Side-chain substitutions in a nanobody against DndE

The target is the bacterial DNA sulfur modification protein DndE: MIVKQIRLSQKAKERLSRLKSRTGINNWNVLCRWALCYSLKQGTIPANIEFGEESNLEMSWYTFTGENSEIYDSLMIAWCKKMGLETDSKTLAKYFRLNLERGISYLAGTKFITNIDDLLQLVMEG

The starting binder is this nanobody: EVQLVESGGGVVQPGGSLRLSCAASGFTIRNQAMYWYRQAAGIERELIASILFEDLTAYVKSVKGRFTISRDNSENTMYLQMNSLRAEDTGLYYCAKPRSDDGGLLVLFGFGEAYWGQGTLVTVSS

Computed backbone of the complex, before any changes:
């Protein structure tokens, strides 16, 4: 378990709301999983930024991962190792949130995503 | 036990059509992520089409507009309708189901494992 509770900045919540409207994906946990994986796939370390105001949008680790908690634990550990980062609990939690927030920002900022088909096409490459 | 059985491959001329089937057993196909891959000789398997929850579909650029993925929940069977076939479409076609219960997201991003069928051969030749 990387974190007990996942909390998002107010900016991230606003971006997720736009993504929900564009894609028709109604579940926050599903959008967050897409966002995390997209950020991890980029192969770069997100900048160490401050997130600003917290939103009221939060979910438990198990709401986020569903039955795949151990897979997401392993994914974060493997990603941190690949990037040359430590894998202590503080580092894992820090980079989990940085990647989640960056992923939401990337997906919400992509001009090509105007519906669910565009999101899927972005992931699948042509 | 999860099993996937592909059928419907064959020899066709360029510009022709084929419909592939993937009969599933050991799970209910409704709302499950499912995929079609193809493998040309000497090349790694490539993901070409996906169908996710609520029949959300996506395709790689090389097949978009020519291929259509679909499923019949009452027959527990997925299909790939292939139109305007080209020589480069020649290969072994596999259906796949993700091993993780995460809406298929991990497999889409290349982080996950899948159950595979044995494949069905499509040959496009003049």

All structures and outcomes here are computed predictions, and none has been tested by experiment.

With residues numbered sequentially along each chain, do F109→I and F111→L in the binder's CDR3 make it bind more tightly or more loosely? Far more loosely, the prediction says, so the starting design remains the current lead. F109 lies against target W34, C37, Y38, K41 and V123, and F111 against target C37, L40 and L75. The variant cannot be placed reliably on the target. Smaller aliphatic groups probably fill this helical surface less well than flat rings do.

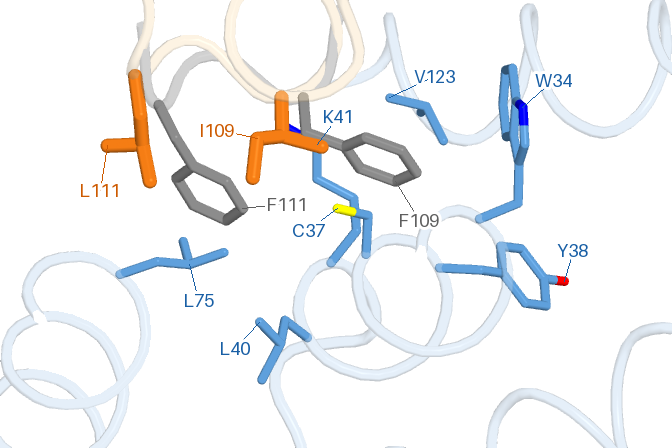
F109→I and F111→L, with old side chains in gray, new ones in orange, and target residues including W34, C37, Y38 and L75 in blue. Throughout, dashed lines are the polar contacts of just the one model drawn; some don't hold up in repeat predictions, and the text doesn't count them.

Do R30→S in CDR1 and L56→V in CDR2 leave binding unchanged? No, predicted binding goes up, and both are carried forward. Binder position 30 makes no lasting contact in either form. L56 rests on target I116, while the shorter V56 meets both I116 and D117. Binder A58 also gains target M124, and binder K61 and K64 reach target E125, the latter through a salt bridge. Valine may let this face settle closer, though the step does not separate the two substitutions.

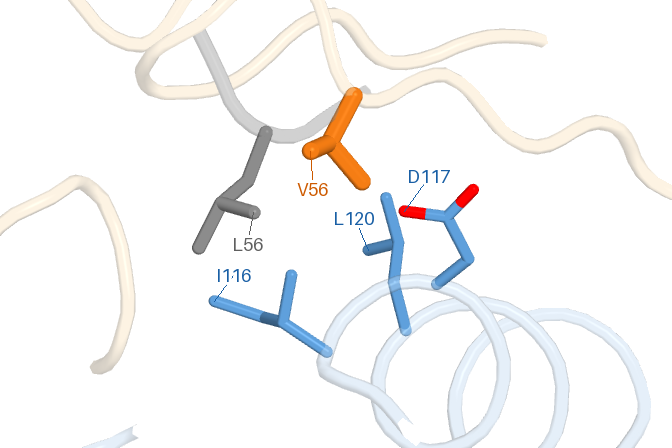
L56→V beside target I116, D117 and L120.

Would T57→Y in CDR2 with L106→M in CDR3 be a step backward? Yes, modelled binding worsens, and the pair is dropped. Binder position 57 only grazes the target either way. M106 keeps leucine's contacts with target I71 and Y72 and adds L75, but the binder shifts: its L47 and S50 move from target M124 to L120, and its L52 from target L120 to W34. The extra contact may not repay that rearrangement.

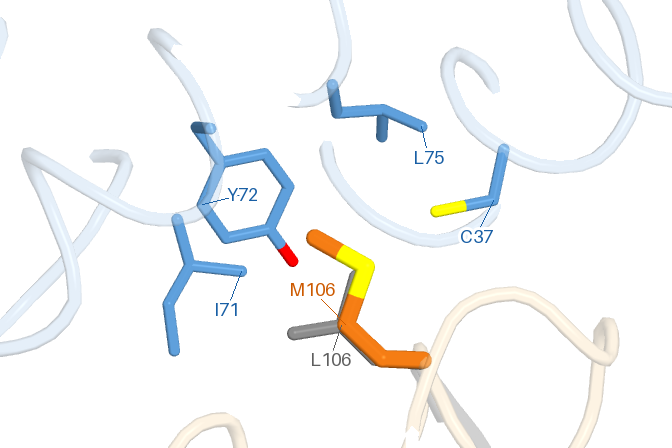
L106→M with target C37, I71, Y72 and L75.

Relative to the current lead, would L105→M and F111→W in CDR3 be expected to raise or lower binding? Lower it, so neither is kept. L105 lies on target R33, W34 and C37, and methionine gives up C37. W111 meets the same target residues as F111, namely C37, L40, K41 and L75, so its bulk finds no new partner. Binder L106 also loses target Y72, and binder K64 its salt bridge to target E125. Either substitution could be responsible.

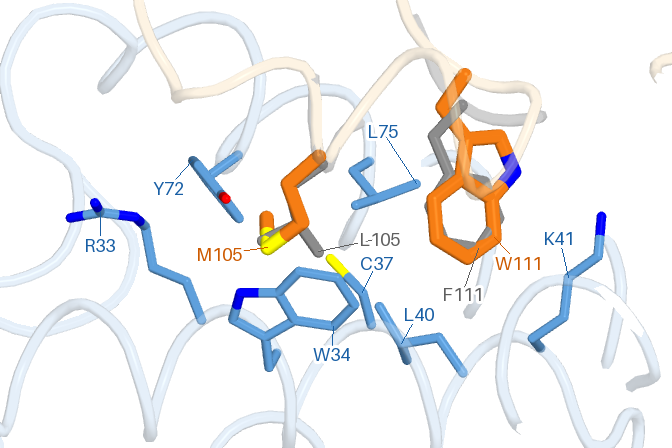
L105→M and F111→W among target R33, W34, C37, L40, K41 and L75.

What does L52→S in CDR2 do to affinity? It lowers predicted affinity sharply, and leucine stays. L52 presses against target L120, which the small, polar serine hardly reaches. Binder V56 also loses target I116, and the backbone hydrogen bond from binder Y59 to target Q121 disappears. Since this substitution comes alone, it suggests that the hydrophobic contact at 52 steadies the neighbouring stretch of CDR2.

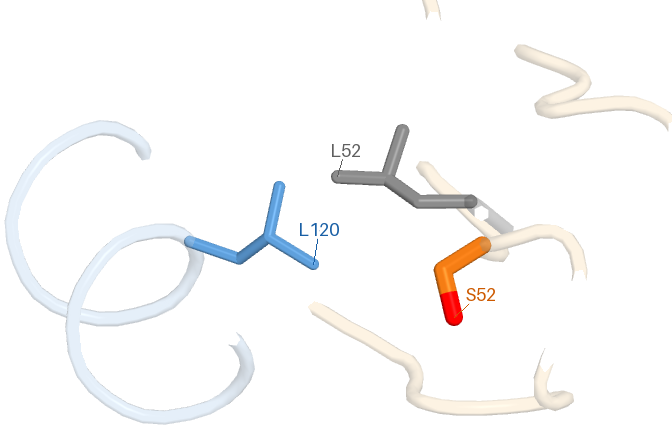
L52→S next to target L120.

Do A58→T in CDR2 and F109→V in CDR3 hurt or help? They hurt predicted binding badly and are discarded. A58 sits against target L120, Q121 and M124, while F109 spans target W34, C37, Y38, K41 and V123 and makes a backbone hydrogen bond to K41. No dependable pose emerges for the variant. Threonine may crowd one site, valine may underfill the other, or both.

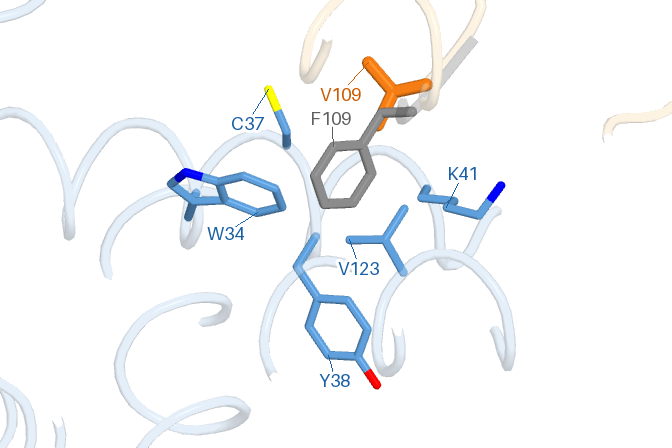
F109→V with target W34, C37, Y38, K41 and V123.

Does a variant with V56→L in CDR2 and F111→L in CDR3 bind more tightly or more loosely than the current lead? Much more loosely in the prediction, so the lead stands. V56 contacts target I116 and D117, whereas the restored leucine only brushes I116. L111 keeps target L75 but loses C37, L40 and K41, which suggests that the ring is needed to span them. Binder S50 and A58 also leave target M124, and a new salt bridge from binder K64 to target D117 does not compensate.

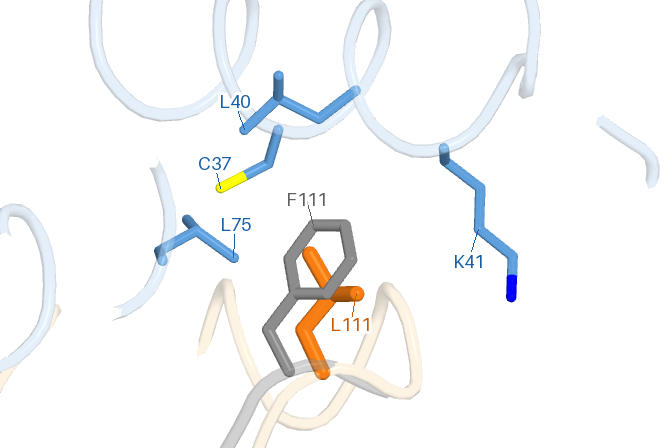
F111→L beside target C37, L40, K41 and L75.

Does L105→I in CDR3 leave binding as it was? No, computed binding goes up, and I105 joins the current lead. Both isomers lie against target R33, W34 and C37. Elsewhere, binder L52 gains target W34 and binder K61 loses target E125. Branching closer to the backbone may seat the loop better, but the contacts alone do not clearly explain the gain.

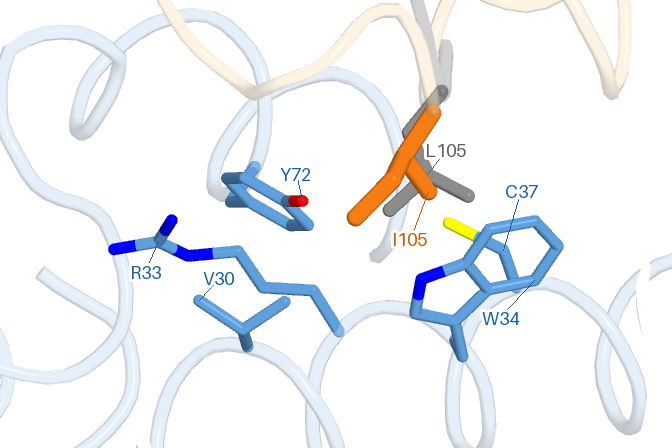
L105→I with target V30, R33, W34, C37 and Y72.

Would T57→Y with A58→G, both in CDR2, set the binder back? No, this is a predicted step forward, and both are kept. T57 skims target L120, and Y57 skims D117 and L120. Removing alanine's methyl group leaves G58 only lightly touching target L120, Q121 and M124. Added contact therefore does not explain the result. Glycine may ease the backbone's fit against the target helix, though its share cannot be separated from tyrosine's.

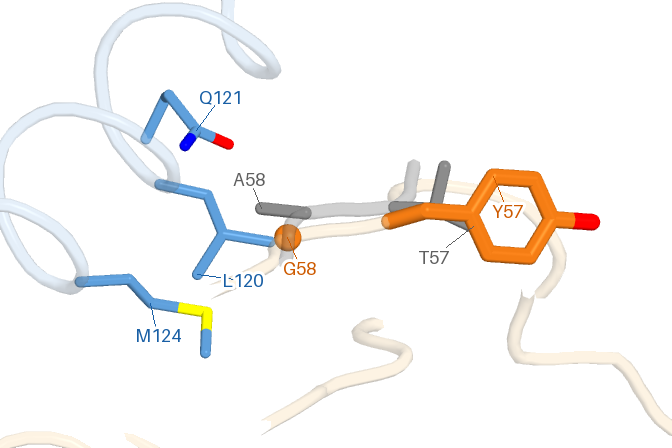
T57→Y and A58→G near target L120, Q121 and M124.

Should G103→D in CDR3 be expected to raise or lower binding? Lower it, and glycine is retained. G103 has no persistent target contact. Aspartate forms a hydrogen bond to N68 in a target loop, and binder D102 gains one to the backbone of target E67, so the contacts do not account for the loss. Possible costs are reduced backbone freedom and more negative charge near the acidic E67.

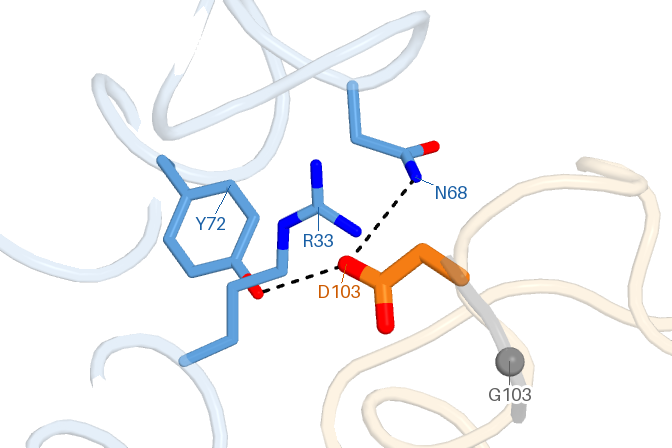
G103→D with target R33, N68 and Y72, the old binder laid onto the new pose.

What do Y57→N in CDR2 and F109→W in CDR3 do to affinity? They greatly lower the modelled affinity and are not kept. Binder position 57 remains marginal. W109 covers the same target residues as phenylalanine and adds L122, but lacks the backbone hydrogen bond to target K41. Binder V60 gains target M124, while binder S50, L52 and V56 lose target M124, W34 and D117 respectively. The larger ring may disturb the seating of CDR2, although asparagine could contribute.

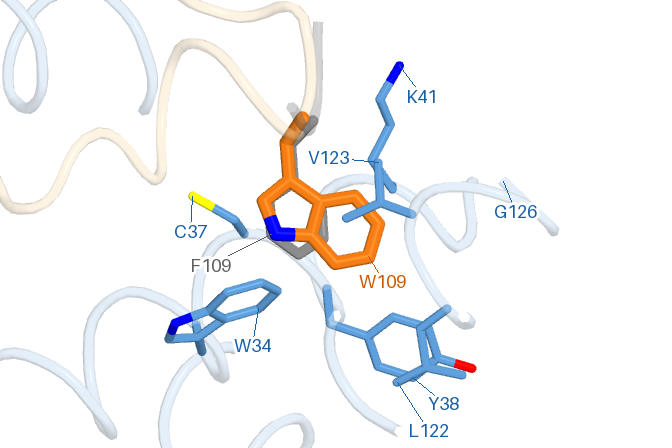
F109→W among target W34, C37, Y38, K41, L122 and V123.

Do L106→M and L108→W in CDR3 help or hurt? They hurt severely in the prediction, and both leucines stay. L106 rests on target N68, I71 and Y72, and L108 on target W34, L120 and V123. The variant's placement is too uncertain to assign contacts. Tryptophan may be too bulky for the space at 108, but methionine at 106 also appears in an earlier losing pair.

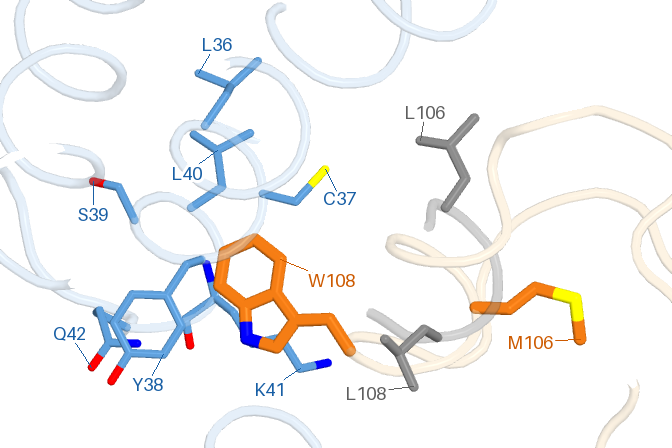
L106→M and L108→W with target L36 through Q42, the variant laid onto the earlier design's pose.

Does G58→S in CDR2 give tighter or looser binding? Far looser, as modelled, so G58 remains. Where glycine lightly touches target L120, Q121 and M124, serine sits against target I116 and hydrogen bonds to its backbone and to D117. The binder shifts, its S50 leaving target M124 and its L52 leaving target W34 and L120. The new hydrogen bonds seem a poor trade for that packing.

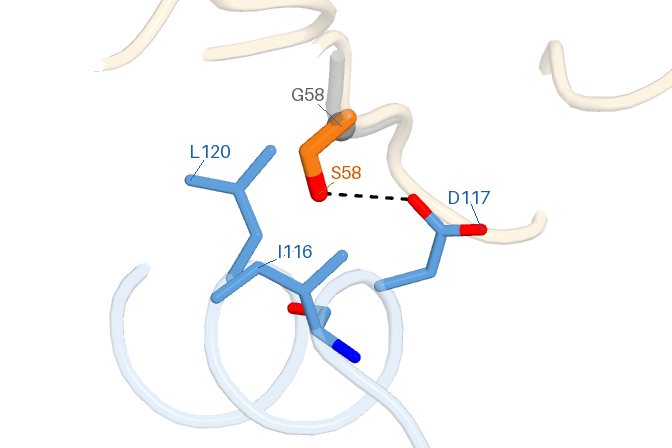
G58→S with target I116, D117 and L120, the old binder laid onto the new pose.

Does G58→L leave binding unchanged? No, predicted binding falls steeply, and the current lead is unaltered. Leucine replaces glycine's light touch with packing against target W34, I116 and L120. Yet the pose moves again, and binder S50 and L52 lose the same partners as with serine. Since polar and hydrophobic side chains both displace the binder, lack of room is the likely problem.

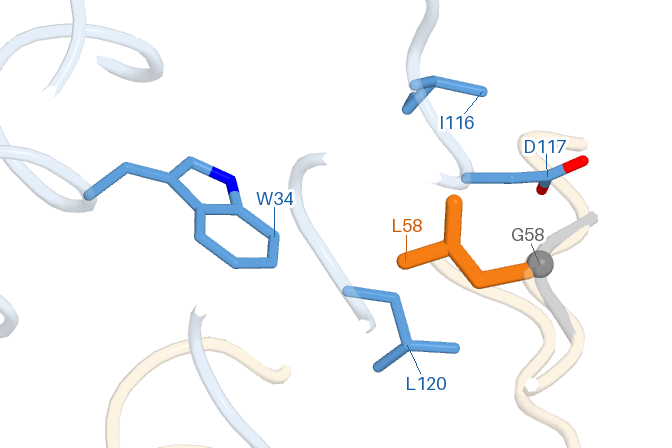
G58→L with target W34, I116, D117 and L120, the old binder laid onto the new pose.

Would L52→V with G58→R in CDR2 be a step backward? Yes, computed binding worsens greatly, and neither is adopted. Unlike glycine, arginine lies firmly along target D117, L120, Q121 and M124, forming a salt bridge with D117 and a hydrogen bond to its backbone. V52 keeps target L120 but loses W34. The shorter reach at 52, the bulk at 58, or both may outweigh the new charge pair.

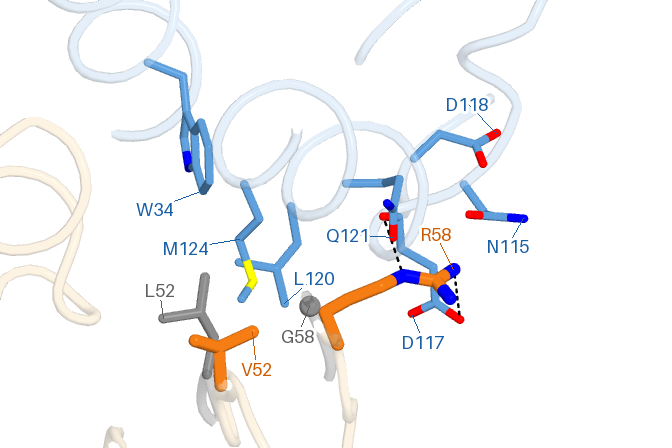
L52→V and G58→R among target W34, D117, L120, Q121 and M124.

Would V56→I and Y57→S in CDR2 be expected to raise or lower binding? Neither; it is predicted to stay about the same, and the current lead keeps V56 and Y57. I56 holds valine's contacts with target I116 and D117, though not L120. S57 skims target D117 and L120 just as tyrosine does. This suggests that either beta-branched residue suits 56 and that the ring at 57 matters little.

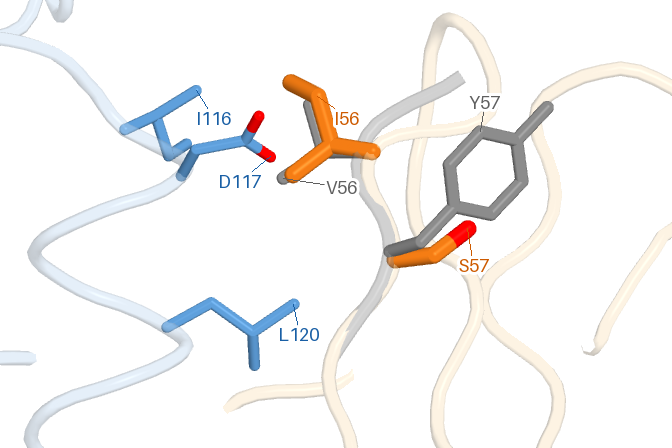
V56→I and Y57→S beside target I116, D117 and L120.

What do F53→I in CDR2 and L106→G in CDR3 do to affinity? They cut predicted affinity by a wide margin and are set aside. F53 rests on target I116, and L106 on target N68, I71 and Y72. The variant docks differently, with I53 on target A78 and G106 just grazing target C37 and K41. Shrinking hydrophobic side chains in both loops probably removes support for the original orientation.

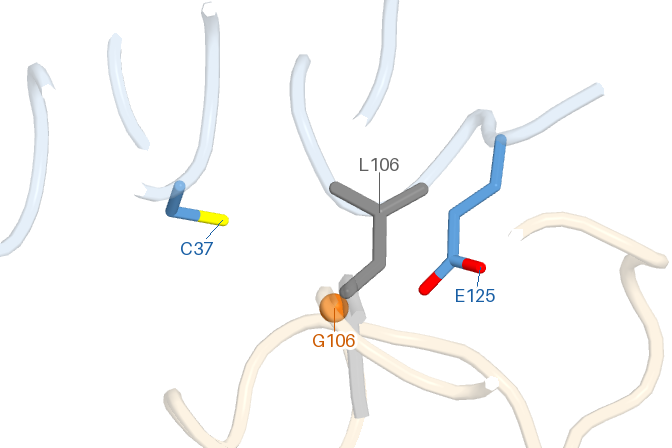
L106→G with target C37 and E125, the old binder laid onto the new pose.

Do S50→H and Y59→L in CDR2 hurt or help? They hurt modelled binding greatly, so neither is carried forward. Binder position 50 moves from target M124 to L120, and the backbone hydrogen bond of binder position 59 moves from target Q121 to D117. In this shifted pose, binder L52 loses target W34 and L120, and binder F53 loses target I116. The binder appears to slip by about one helical turn, perhaps to accommodate histidine, though neither substitution is tested alone.

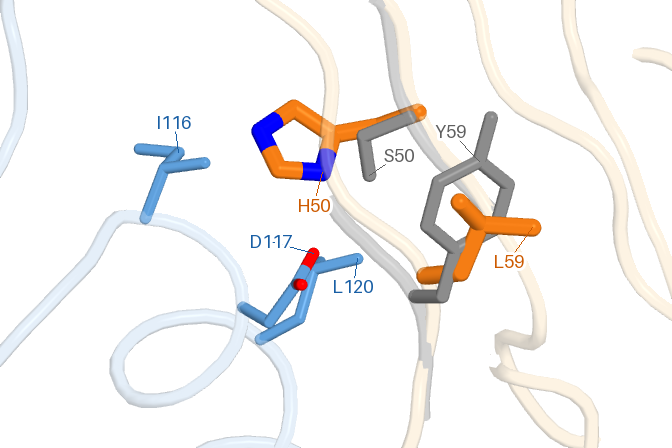
S50→H and Y59→L with target I116, D117 and L120, the old binder laid onto the new pose.

The best design carries R30→S, L56→V, T57→Y, A58→G and L105→I. It is predicted to bind far better than the starting nanobody, with a confidently modelled interface.

Its sequence is: EVQLVESGGGVVQPGGSLRLSCAASGFTISNQAMYWYRQAAGIERELIASILFEDVYGYVKSVKGRFTISRDNSENTMYLQMNSLRAEDTGLYYCAKPRSDDGGILVLFGFGEAYWGQGTLVTVSS

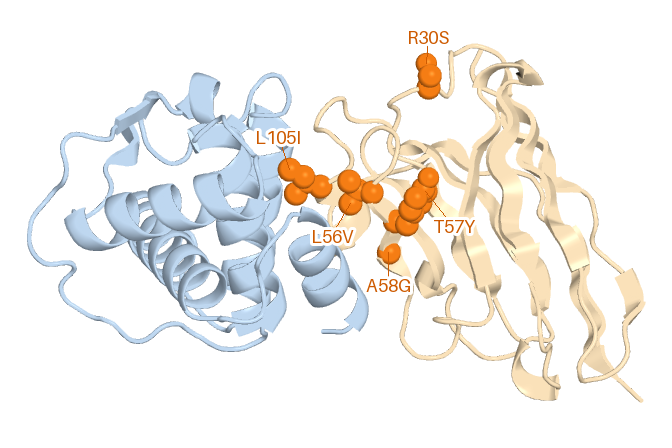
The whole final complex, with the target in pale blue, the binder in pale orange, and side chains that differ from the start as orange spheres.

The predictions favor a binder whose CDR3 lays closely fitted hydrophobic side chains across the target's helices. Binder F109 covers target W34, C37, Y38, K41 and V123, and binder F111 covers target C37, L40, K41 and L75. Every variant that shrinks or enlarges either ring fares worse, although each carries a second substitution. Isoleucine is preferred to leucine at binder position 105, against target R33 and W34. Leucines serve at binder position 106, against target I71 and Y72, and at 108, against target W34, L120 and V123.

Along the target helix from I116 to E125, the predictions favor a CDR2 with leucine at 52, phenylalanine at 53, valine or isoleucine at 56, a small residue at 50 and glycine at 58, while 57 appears more tolerant. Binder L47 against target M124, the backbone hydrogen bond from binder Y59 to target Q121, and the salt bridge from binder K64 to target E125 complete that face. The changes to avoid in the binder are serine at 52, anything larger than alanine at 58, aspartate at 103, and new contacts gained at the price of moving CDR2 from its seat on target L120 and M124.